Mutants of a minibinder against a UspA domain-containing protein from Pseudomonadota

Target sequence: MKVLLAVDGSEYSLDAARFLLEHLDWASARPAVELVTVHPPVPRLPGMGKVVGKAQIERYYADEGAVQLAGAKKLLERAGLNYTARVLIGPIAETLVAHAKSTRCDLILVGNRGMSAAASMLLGSVATKVLHLSAVPVLLVK

Starting binder sequence: QTEEEREAAAKRGEELLKKASPQEKKEEREIMKDFPDFKNVDTRIDEDEEYYYLYLIYKIVPNGKVFFLYMKFTIPKNN

All structures and effects on binding described here are computed predictions, plausible estimates rather than measurements.

(1) The binder mutant N63Q/V66S/F67M/F68P ranked lower than the starting design, which remained the incumbent. In the binder's third strand, F67 had packed against target F19, L139 and V141, while V66 and F68 formed backbone hydrogen bonds with target K142 and L140. The mutant could not be placed reliably. Proline lacks an amide hydrogen and may have broken the strand pairing, although its effect was not isolated.

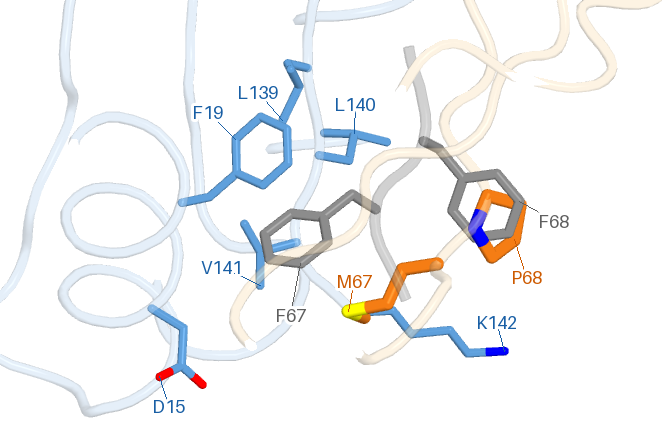
F67M and F68P overlaid on the incumbent's pose near target F19 and L139 to K142, with old side chains gray, new ones orange and target residues blue. These views use one predicted model apiece and draw its polar contacts as dashes; some don't hold up in repeat predictions, and the text doesn't count them.

(2) I31Q/F35Y/P36M/V66Q was predicted to destabilize the complex greatly. Binder loop residue F35 had rested against target F19, H23, L107 and L139, and its neighbour P36 against target W26. No dependable binding mode remained, possibly because the more polar side chains suited this largely hydrophobic surface poorly.

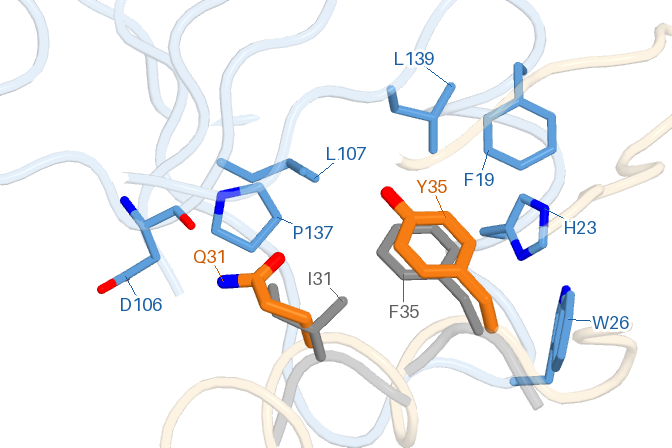
F35Y and I31Q overlaid on the incumbent's pose near target F19, H23, L107 and P137.

(3) F35W/F38V ranked far lower. Both binder phenylalanines had contacted target F19 and L139, and without them the binder's position was uncertain. The replacements were also hydrophobic, suggesting that size and shape mattered at one or both sites.

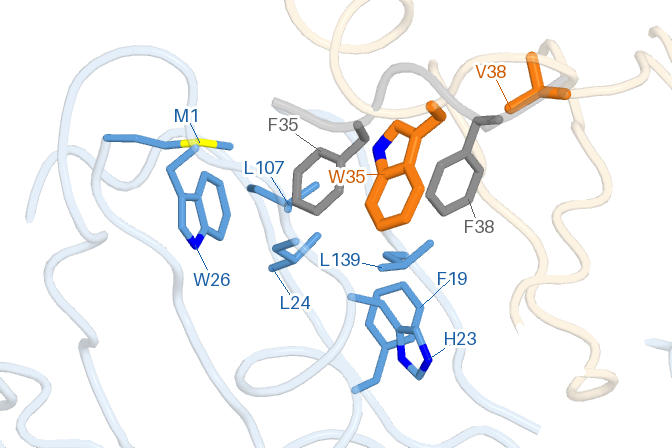
F35W and F38V with target F19, H23, L107 and L139.

(4) For D37Y/F38A/V66L/Y70E, a large destabilization was predicted. The mutant lacked the rings that had met target F19 and L139 (binder F38) and target L131 (binder Y70), and it had no well-defined placement. A cavity at 38 or a charge beside leucine could each have contributed.

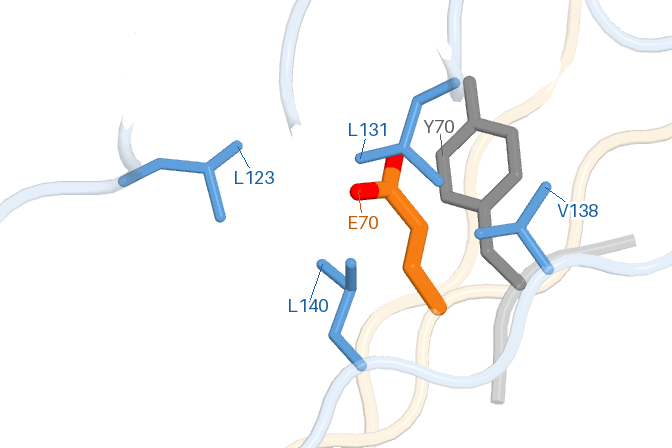
Y70E with target L123, L131, V138 and L140.

(5) Y55A/F68Y ranked higher and became the incumbent. Binder position 55, in the second strand, had no persistent target contact before or after. Binder Y68 kept the backbone bond to target L140 but no longer lay against K142. Elsewhere, binder K72 gained a hydrogen bond to the target L131 backbone, and binder F67 lost contact with target L139. These shifts did not clearly explain the gain.

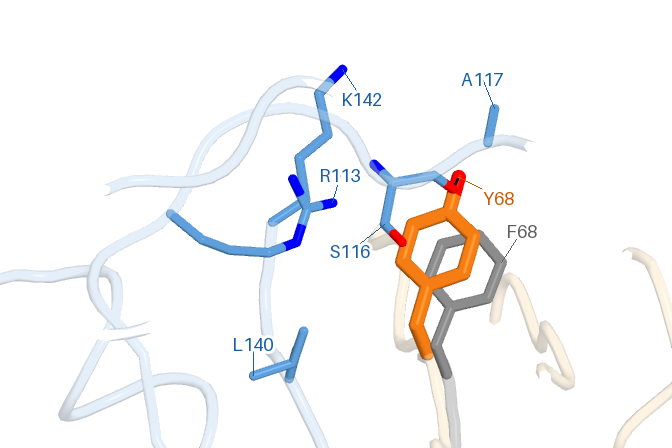
F68Y with target R113, S116, L140 and K142.

(6) D37I left the ranking essentially unchanged and was not kept. Neither residue at this binder loop position engaged the target consistently, which may explain the tolerance. New packing between binder Y70 and target L140 brought no evident benefit.

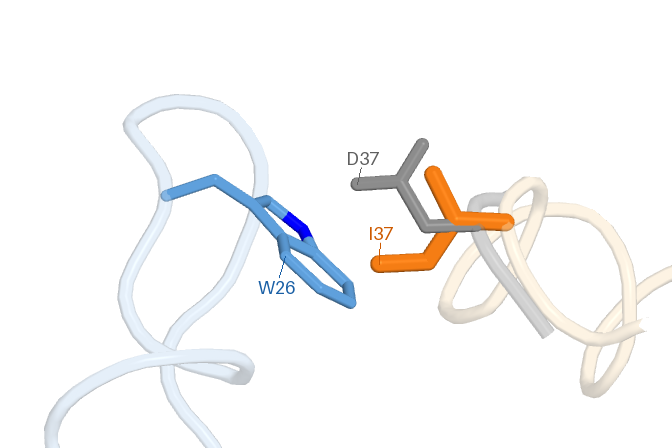
D37I with target W26.

(7) I31S ranked far below the incumbent. I31, in the binder's second helix, had leaned on target P137, and with serine no reliable complex emerged. This single mutation suggested a need for nonpolar bulk at 31.

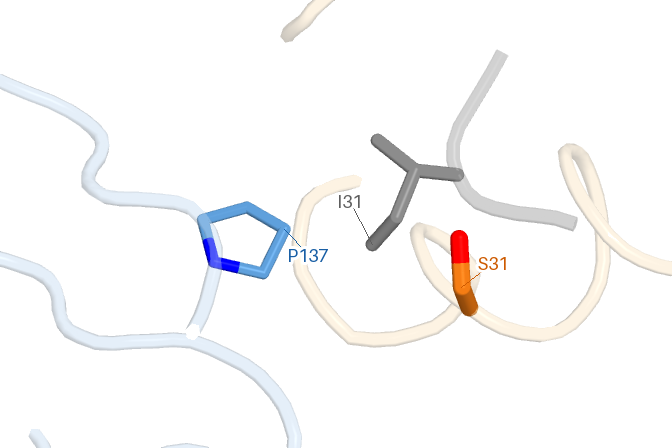
I31S overlaid on the incumbent's pose beside target P137.

(8) F35R/D37P/D42N/F67Y was predicted to destabilize the complex. Binder F35 had packed against target F19 and L107, whereas arginine only grazed target H23 and D25. Binder Y67 kept target F19 and V141 and added L139, positions 37 and 42 stayed out of steady contact, and binder V66 lost its packing with target K142. Loss of the ring at 35 was a plausible but unproven cause.

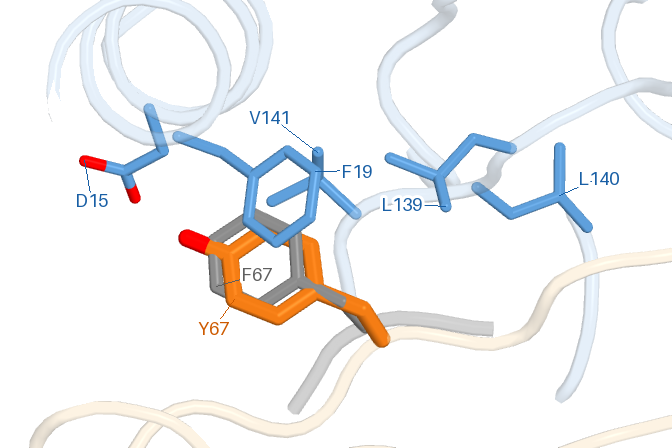
F67Y with target F19, L139 and V141.

(9) L69V ranked lower. Leucine in the binder's third strand had reached target L139, but valine merely brushed target L140, and the binder sat differently. The shorter, β-branched side chain probably could not fill the same space.

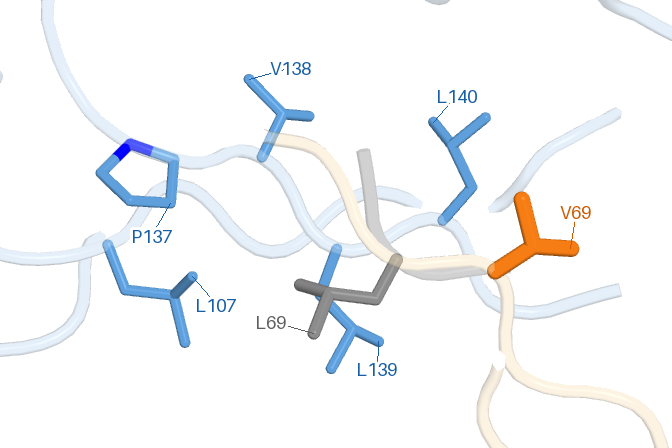
L69V with target L107, L139 and L140.

(10) M71S was predicted to be strongly destabilizing. Binder M71 had covered target P137, and the mutant had no trustworthy orientation. As at binder position 31, a small polar residue appeared to be a poor partner for the nonpolar proline ring.

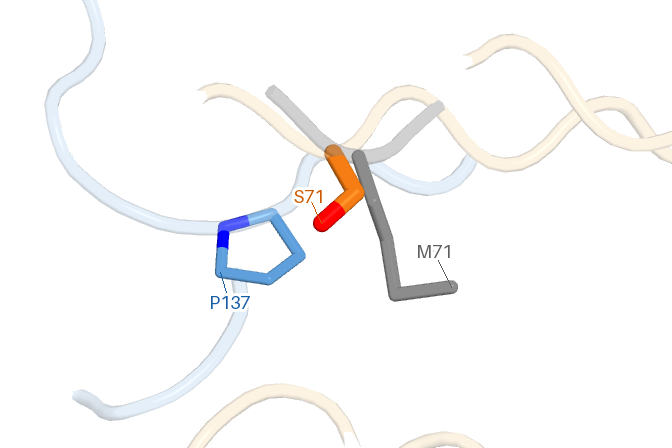
M71S with target P137.

(11) A far lower ranking followed R44Y/Y70M. Binder R44 had made no lasting target contact, whereas Y70 had packed against target L131 and paired with the V138 backbone. The mutant's placement was unresolved. Losing the ring at 70 seemed the likelier cause, but the two mutations were not separated.

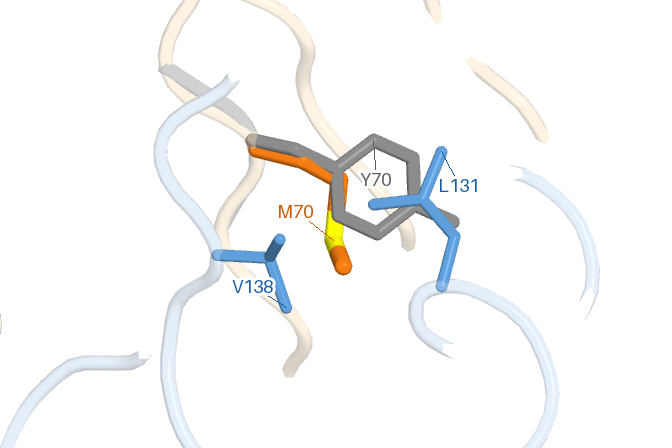
Y70M with target L131 and V138.

(12) V66E was predicted to stabilize the complex and was carried forward. Binder E66 retained the backbone hydrogen bond with target K142 while giving up valine's packing against it. A carboxylate near that lysine may be electrostatically favorable, although no salt bridge was seen.

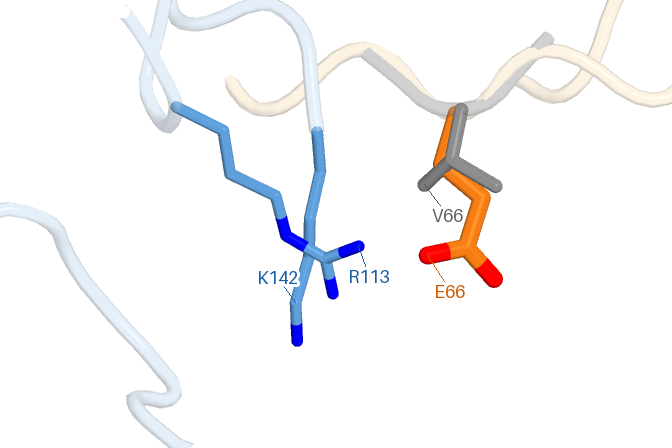
V66E with target R113 and K142.

(13) K33Q/F35L/F67S/L69Y ranked below the new incumbent. Binder F35, F67 and L69 had all converged on target L139. In the mutant's altered orientation, L35 skimmed target L123 and L131, S67 hydrogen-bonded to the target V138 backbone, and Y69 bonded to target N112 and lay against L140 and K142. Binder position 33 remained uninvolved. The new contacts apparently did not make up for the hydrophobic cluster.

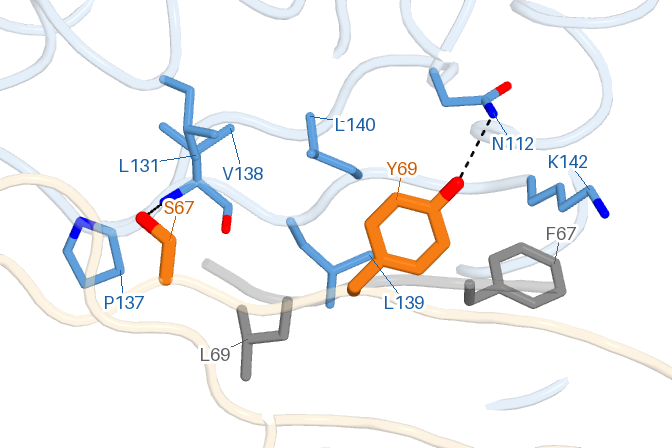
L69Y and F67S with target N112, V138, L139, L140 and K142.

(14) P62K ranked higher and replaced the incumbent. Proline in the binder's second strand had packed against target F19, whereas lysine made only glancing contact with target F19, E22 and H23. The contacts did not account for the gain, though a loose attraction to E22 or a less constrained backbone might have helped.

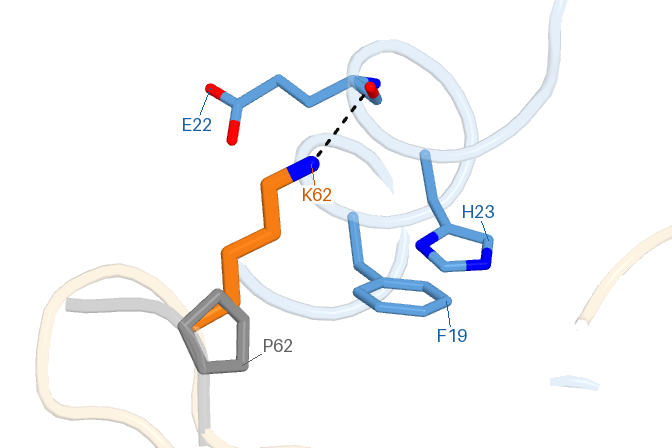
P62K with target F19, E22 and H23.

(15) With I31F/A55Y/I60L/M71V, the complex was predicted to be more stable, and all four mutations were retained. Binder F31 extended from target P137 to M1 and L107, and the restored Y55 packed against target L131 and hydrogen-bonded to its backbone. Binder V71 still met target P137, while L60 nearly lost touch with target F19. Binder D34 gained a hydrogen bond to target S28, binder Y70 added target L140, and binder F35 exchanged target L139 for M1. Broader aromatic coverage may have helped, but no mutation could be credited alone.

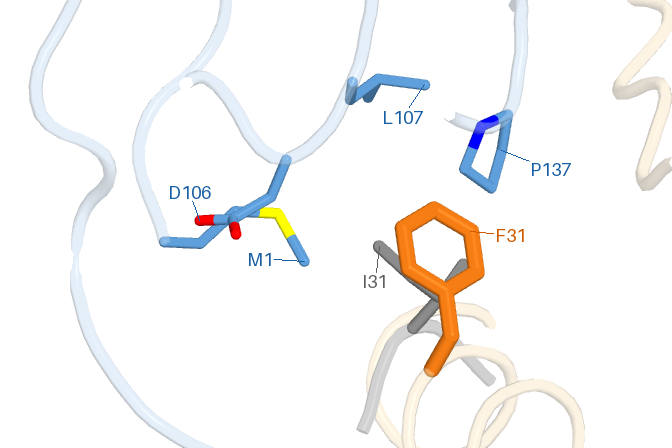
I31F with target M1, D106, L107 and P137.

(16) The reversion Y68F ranked about level with the incumbent, so Y68 stayed. Both binder residues made the backbone bond to target L140, suggesting that the hydroxyl mattered little in this background.

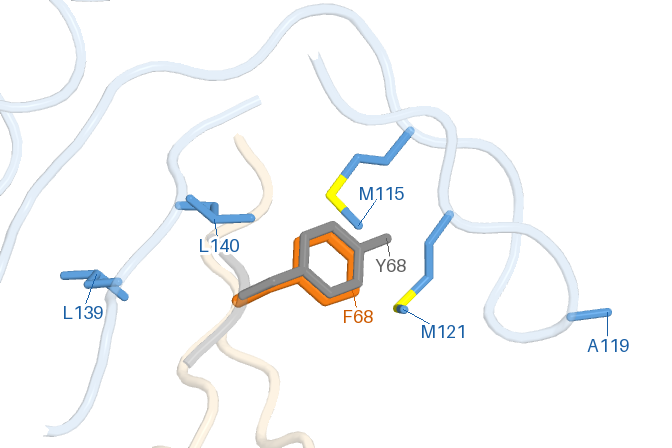
Y68F with target M115, A119, M121 and L140.

(17) Y70G was predicted to destabilize the complex. Glycine preserved the backbone bond with target V138 but lost the packing against target L131 and L140. Binder Y55 traded its hydrogen bond to target L131 for contacts with H132, and binder D34 and F35 lost their links to target S28 and M1, respectively. Strand pairing alone seemed unable to substitute for the ring.

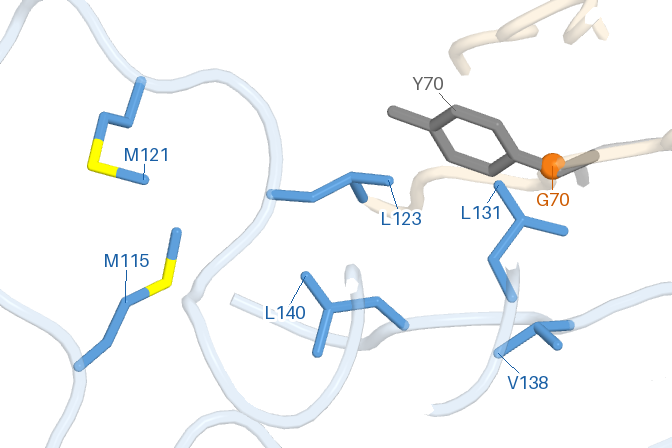
Y70G with target L123, L131, V138 and L140.

(18) I57V/L60P made no appreciable difference to the ranking and was not adopted. In the binder's second strand, position 57 had no steady target contact in either form, and proline removed only the marginal contact of L60 with target F19, so there was probably little to lose.

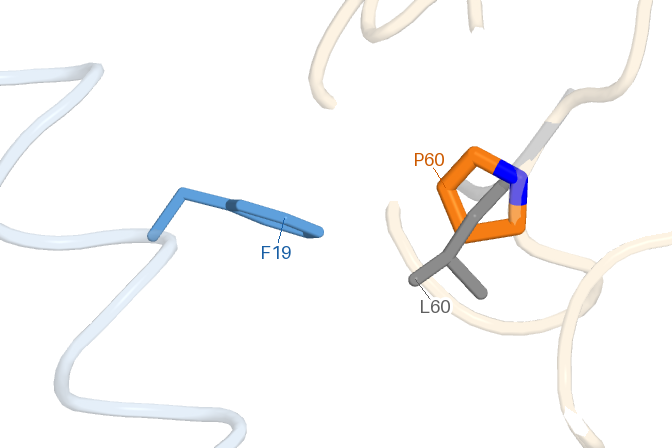
L60P with target F19.

The best design overall was mutant 15, which differed from the start by I31F/I60L/P62K/V66E/F68Y/M71V. It ranked far higher than the starting design, and its interface was predicted with confidence.

Final binder sequence: QTEEEREAAAKRGEELLKKASPQEKKEEREFMKDFPDFKNVDTRIDEDEEYYYLYLIYKLVKNGKEFYLYVKFTIPKNN

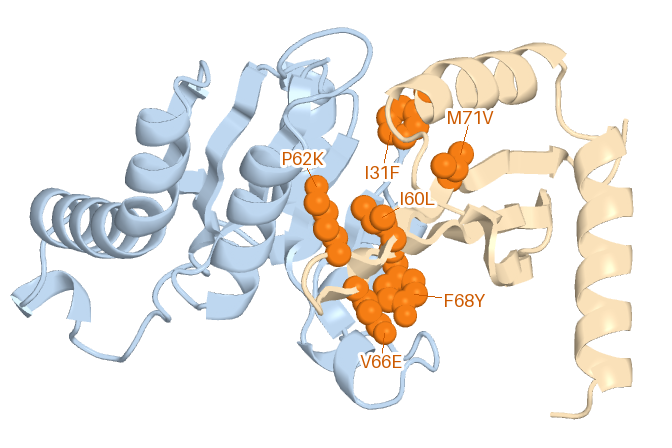
The final complex, with the target pale blue, the binder pale orange and side chains that differ from the start as orange spheres.

The predictions favored a binder strand whose backbone paired with target K142, L140 and V138 through positions 66, 68 and 70. Along it they favored glutamate over valine at 66, phenylalanine at 67 against target F19 and V141, leucine at 69 against target L139, and tyrosine at 70 against target L131 and L140. Phenylalanine or tyrosine served at 68, and methionine or valine at 71 covered target P137. Polar contacts flanked this stretch: binder K65 formed a salt bridge with target D15, and binder K72 bonded to the backbone of target L131, H132 and S134.

Beside the strand, the favored design placed large nonpolar side chains on the target surface formed by M1, F19, W26, L107, P137 and L139, using binder F31, F35 and F38. Binder positions 37, 57 and 60 were tolerant, and lysine was preferred to proline at 62. The predictions disfavored serine at 31 or 71, valine at 69 and glycine at 70. On the weaker evidence of combined mutations, they also argued against proline at 68 and against replacing F35 or F38.